Nanobody variants against a YbgC/FadM family acyl-CoA thioesterase

Target, the thioesterase from Halobacteriales: MHDLYENDVRFEETDAQGIVFYGNYVTYQDEAFTEYLDAIGFDYQSFEDRDWDVHVVNVELDYRGSAEFRDRLVNAVRISAISESSLTFEYECRRKADDELLAEGSVTHVAVDESGSPTRIPDEFRDAVVEFQDEPPEPV

Starting nanobody: QLQLVESGGGLVQAGGSMRLSCAASGSIIGNLNGWHRQAPGKQRELVAAIVDVIIMYTDSVKGRFTISRDNTKNTVYLQMNSLKVEDTAVYYCARNEDINRIKEYWGQGTQVTVSS

Structure prediction before any mutation:
């Protein structure tokens, strides 16, 4: 996995006990994936020039620990599988100070054409992922 | 006034299954809906939550519990399989209008008791 996004926990992200409200991890994983796409040359602006896009169809998160106000979080992503029209990425969030795993999960996107129908993920995207990652995604 | 009503709790043997329902008095679309639980002598903890295509679980229930919803019935479900004695708790449904901010509405709770 690549460490793609670091953030400091903000006061407004915490509950009455001073713990990060669990819904904020959804935002953290989305920021980390956005950084992943930027790193491989497929940022959201570049999709305006293409005839395909990706839409989130499933996010599953598992919470293992708690983060507090002012904790520094490290958010890591890898693409674990690419099928004909879908991709799955894995996400991990750790506290930087002690490397404690706080949350992990998986996110599935579907590639769609201009009509919104599922379409093949282009070879240029697959090649960019393989070049960027230490371990390639599982082929399908 | 928004109302959340849990049902489906009761007594079950370890290894068994149970399904909880949370009926809302209004639309659940776009809201963060969740299940929390409180065992005797413990703090209330998140079990599972759902908003749109986003599903969240606490680690101890991953793979055993499934959260789902029916938007036409304004109902959120928790399917609990492979139940363990440590799953014994009062289960509460909750709703937040904002995924990032805590403004929670709570149901009354339903007891789930898992016997060995």

The site included a target strand, Val56 to Tyr63, with hydrophobic and acidic side chains, and a neighbouring loop and helix bearing Phe21, Tyr22 and Val26. Numbering is sequential along each chain and follows no antibody scheme. Every structure and binding effect described here was computed, not measured. Each design was made from the reference, the best design up to that point.

The first design put threonine in place of Tyr57 in CDR2. The tyrosine's contacts were unknown, as the starting nanobody could not be placed reliably. Predicted binding was stronger, and this became the reference. Thr57 formed backbone hydrogen bonds with target Leu61 and Tyr63, a pairing that a small, strand-favoring residue may suit.

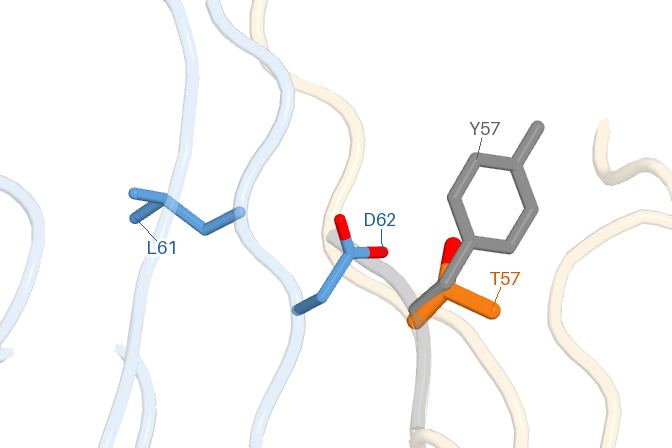
Threonine in place of Tyr57 near target Leu61 and Asp62, with the old side chain gray, the new orange and the target blue. Dashes in these pictures mark polar contacts in a single prediction; only those that persist from model to model count as bonds in the text.

Phenylalanine was tried in place of Ile54, which lay against target Val26 and Val59. The design ranked far lower and had no dependable pose. The ring was probably too large for the space by the valines.

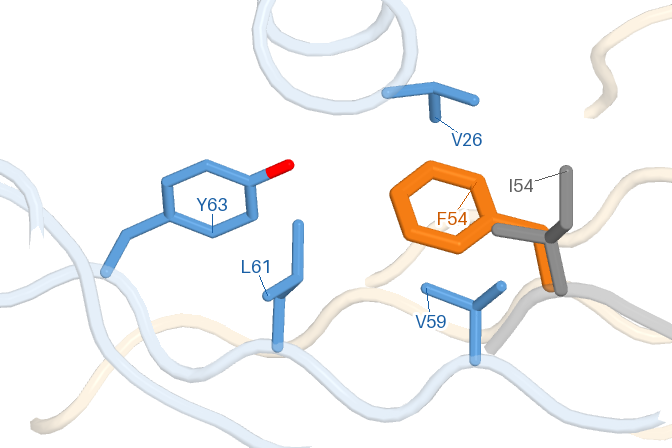
Phenylalanine in place of Ile54, near target Val26 and Val59.

Next came arginine in place of Thr57, which bonded through its backbone, and lysine in place of CDR3's Ile102, which touched target Asp15 and Phe21. Predicted binding was much stronger, and both mutations entered the reference. Arg57 kept the backbone bonds and added salt bridges to target Glu60 and Asp62, while Lys102 kept the isoleucine's partners. Positive charge likely suited these acidic surroundings, though neither mutation was tested alone.

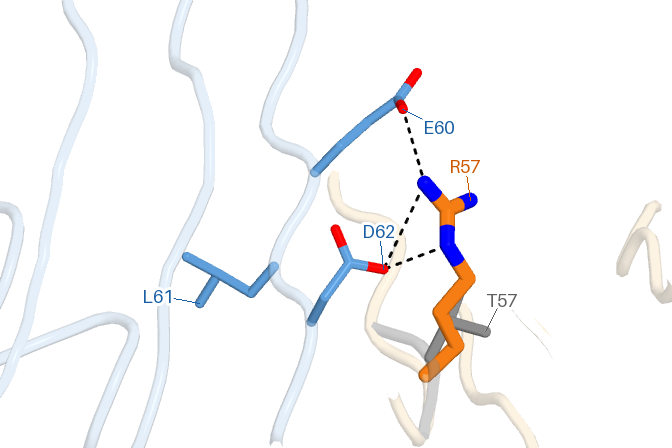
Arginine in place of Thr57, near target Glu60, Leu61 and Asp62.

Methionine went in place of Asn33, a CDR1 residue without lasting target contact. The ranking hardly moved, and the reference stood. Methionine did not engage the target either.

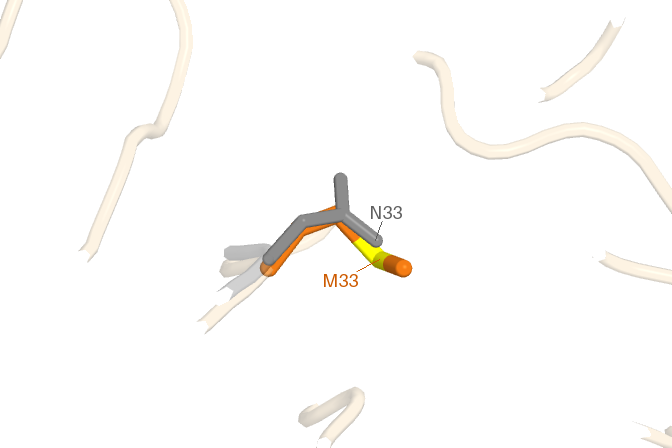
Methionine in place of Asn33, with no target residue near enough to show.

Threonine in place of Ala49 was paired with methionine in place of Val53. Ala49 rested on target Tyr22, while Val53 lay against target Val56, Val57 and Asn58 and bonded to the backbone of Val59. This was a far poorer predicted binder, with no trustworthy placement. Either larger side chain may have crowded the interface.

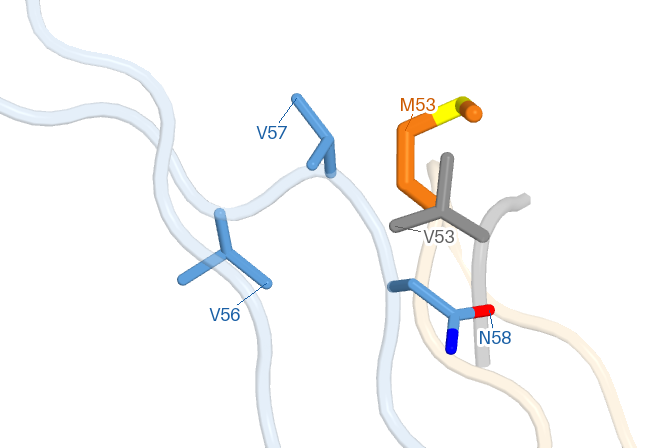
Methionine in place of Val53, near target Val56, Val57 and Asn58.

Another design had serine in place of the salt-bridging Arg57 and asparagine in place of Asp98, which had no regular target partner. It ranked lower. Ser57 kept the backbone bonds and hydrogen-bonded to target Asp62, and Asn98 stayed unengaged, so the lost salt bridges were the likelier cause.

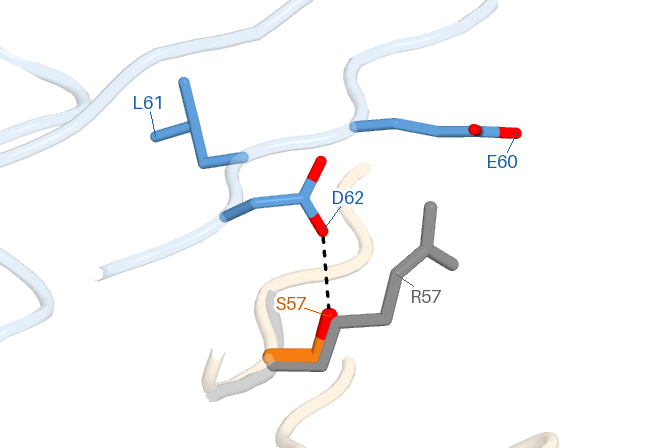
Serine in place of Arg57, near target Glu60, Leu61 and Asp62.

Threonine in place of Val53, on the target strand, came with valine in place of Met56, which nestled against target Tyr22, Leu61 and Tyr63. The pair was expected to reduce affinity sharply, and no clear pose emerged. A hydroxyl at 53 or a shorter reach at 56 could have spoiled the packing.

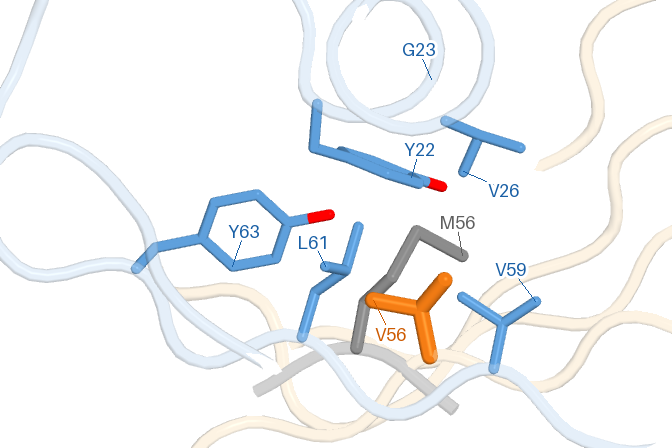
Valine in place of Met56, near target Tyr22, Leu61 and Tyr63.

Threonine in place of Ile54, beside target Val26 and Val59, was combined with leucine in place of Ile99, beside target Gly23 and Val26. Predicted binding was about the same, and neither was kept. Thr54 retained only the Val59 contact, while Leu99 retained both partners. Position 54 seemed to tolerate a smaller residue better than a larger one.

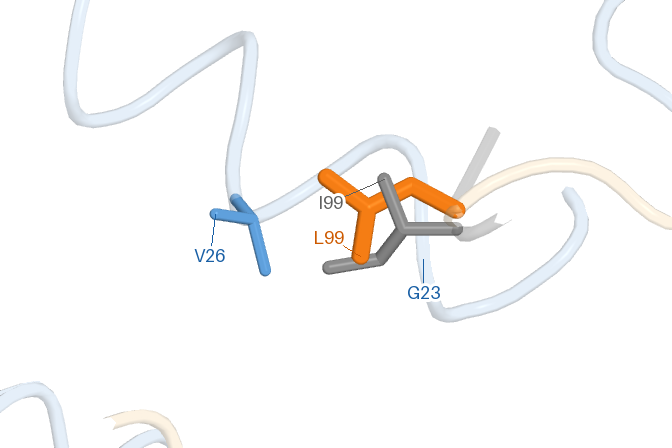
Leucine in place of Ile99, near target Gly23 and Val26.

Leucine in place of Ile99, on the target helix, was then joined by tyrosine in place of Arg57, the partner of target Glu60 and Asp62. The design ranked far lower. Leu99 packed as before, and Tyr57 kept the backbone bonds but had no salt bridges. Since leucine had appeared harmless earlier, tyrosine was probably responsible.

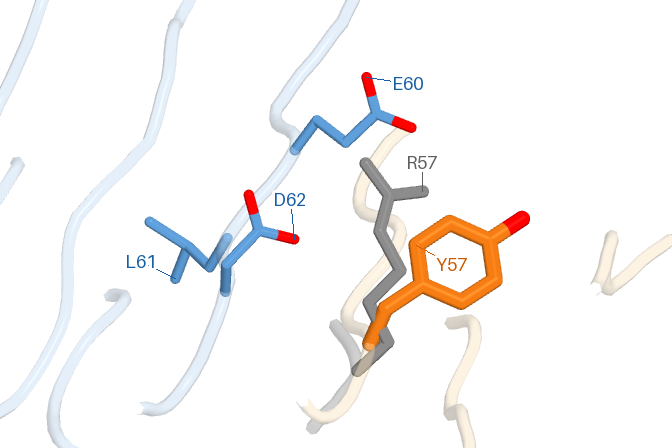
Tyrosine in place of Arg57, near target Glu60, Leu61 and Asp62.

Lysine in place of Arg57, facing the same acids, accompanied threonine in place of Arg101, which only grazed target Phe21. Predicted binding was much weaker, and the pose was uncertain. Lysine may not reproduce arginine's hydrogen-bonding geometry, or Arg101 may have mattered in a way its contacts did not show.

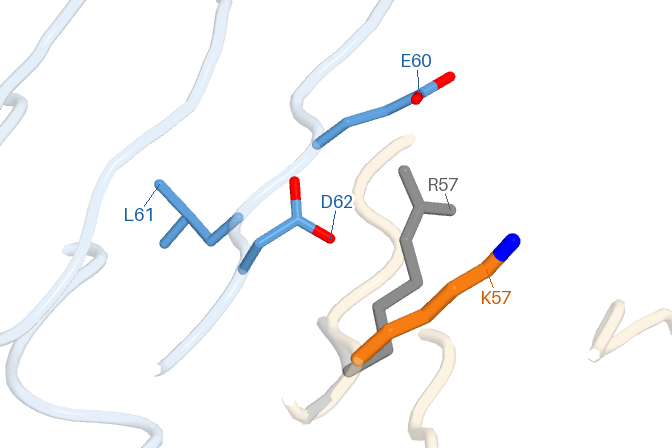
Lysine in place of Arg57, overlaid on the reference pose near target Glu60, Leu61 and Asp62.

Valine went in place of CDR1's Leu32, which touched target Phe21 and Tyr22, and isoleucine in place of Val53, on the target strand. The design was far inferior by the score and could not be placed with confidence. Both mutations were conservative, suggesting that shape mattered closely at one position or both.

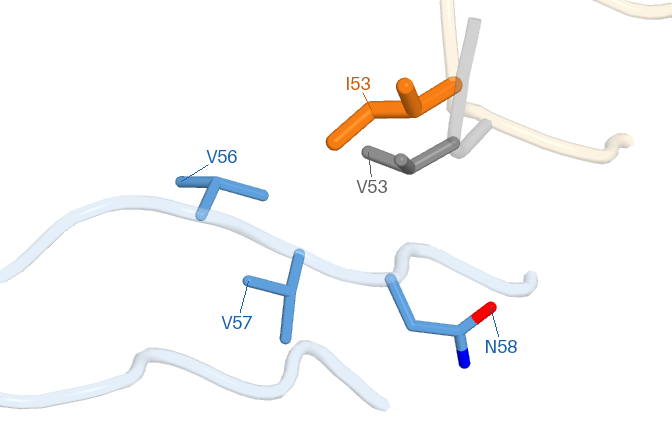
Isoleucine in place of Val53, near target Val56, Val57 and Asn58.

Tyrosine in place of Val53 was tried with glutamate in place of Ile55. Both original residues bonded to the backbone of target Val59, and Ile55 also to that of Leu61. Predicted binding fell steeply, leaving no reliable pose. Bulk at 53, or a negative charge near target Glu60, may have disrupted the strand pairing.

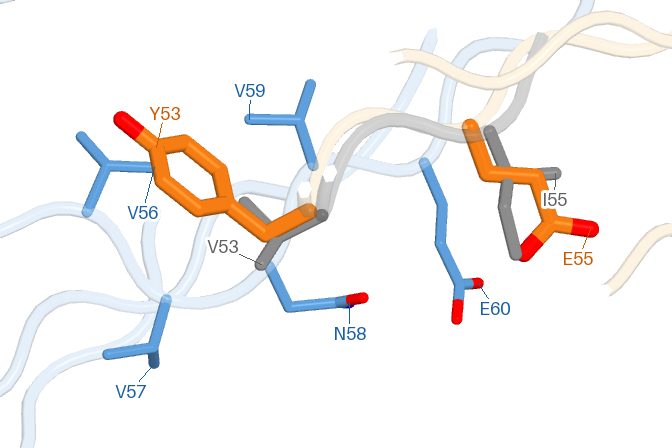
Tyrosine in place of Val53 and glutamate in place of Ile55, along target Val56 to Glu60.

Tryptophan in place of Leu32, next to target Phe21 and Tyr22, was tested alone. It ranked far lower, without a settled pose. The double ring probably did not fit beside those aromatics.

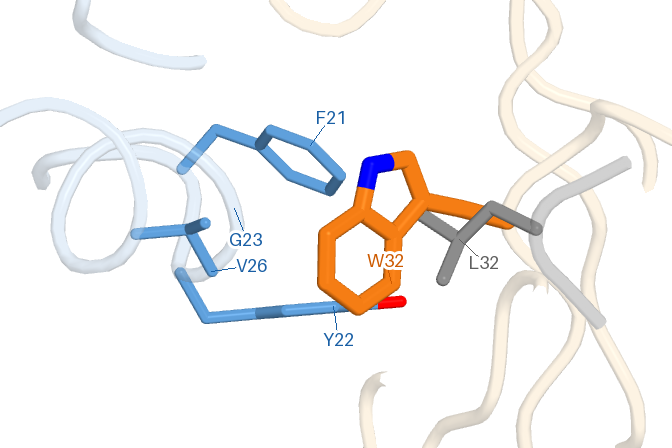
Tryptophan in place of Leu32, near target Phe21, Tyr22, Gly23 and Val26.

Isoleucine in place of Leu32, at that aromatic pair, came with asparagine in place of Val53, at the target strand. This was a much poorer predicted binder whose contacts could not be assigned. Altered branching at 32 or polarity at 53 might explain it.

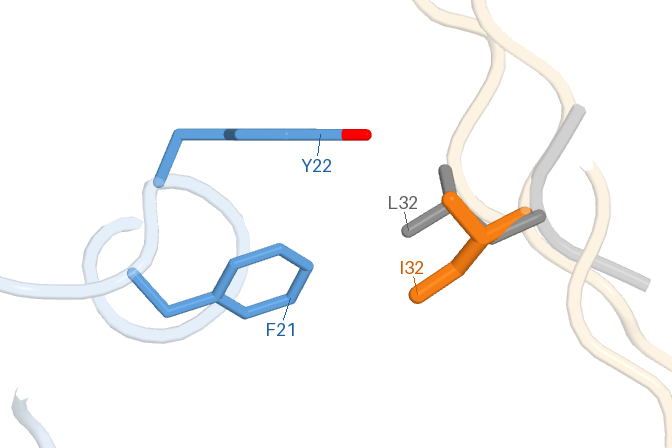
Isoleucine in place of Leu32, overlaid on the reference pose near target Phe21 and Tyr22.

Valine in place of Asn31, which had no stable target contact, was combined with phenylalanine in place of the binder's Glu104, which brushed target Phe21. The pair was expected to enhance affinity greatly, and the design became the reference. Phe104 packed against target Phe21 and Tyr22, and binder His36 gained a hydrogen bond to Tyr22, while binder Leu32 largely lost contact with both rings. Val31 remained unengaged, so aromatic packing was the likelier cause, although it was not isolated.

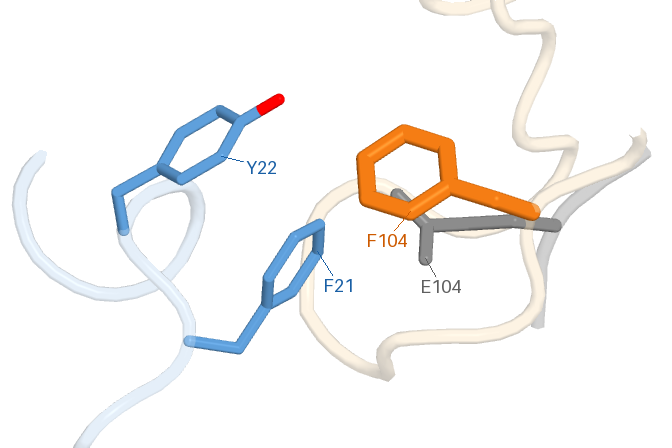
Phenylalanine in place of binder Glu104, near target Phe21 and Tyr22.

Phenylalanine was then put in place of Leu32, which now only skimmed target Phe21 and Tyr22. The design ranked far lower. Phe32 reached Tyr22, but binder His36 and Ala49 lost their packing on it, suggesting that the new ring displaced more useful contacts.

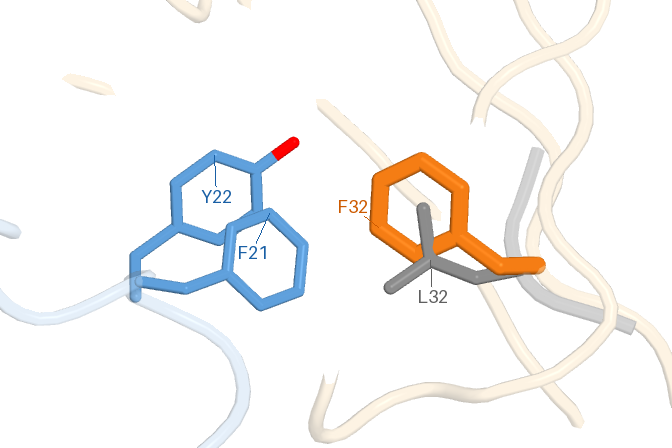
Phenylalanine in place of Leu32, near target Phe21 and Tyr22.

The best design overall, a far better predicted binder than the start and with a confidently modelled interface, carried Val31, Arg57, Lys102 and Phe104: QLQLVESGGGLVQAGGSMRLSCAASGSIIGVLNGWHRQAPGKQRELVAAIVDVIIMRTDSVKGRFTISRDNTKNTVYLQMNSLKVEDTAVYYCARNEDINRKKFYWGQGTQVTVSS

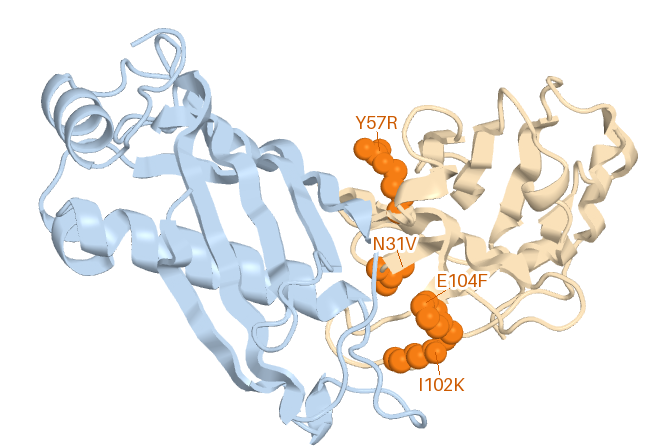
The final complex, with the target pale blue, the binder pale orange and side chains that differ from the start as orange spheres.

The predictions favored a CDR2 that paired with the target strand through the backbones of binder residues 53, 55 and 57, with Val53, Ile54 and Met56 supplying hydrophobic packing. Arginine was preferred at 57, opposite target Glu60 and Asp62. In the final model, binder Asp59, Lys62 and Lys102 also formed salt bridges with target Arg64, Asp62 and Asp15, respectively. Target Phe21 and Tyr22 appeared to suit an aromatic residue at binder position 104, with binder His36, Leu46 and Ala49 helping to surround Tyr22. On the target helix, binder Ile99 provided aliphatic packing and Asn100 hydrogen-bonded to target Asn24 and Thr27.

The predictions disfavored aromatic side chains at binder positions 32, 54 and 57, and every design that gave up Arg57. They also favored keeping Val53, since all designs that replaced it ranked far lower, although each carried a second mutation that may have contributed.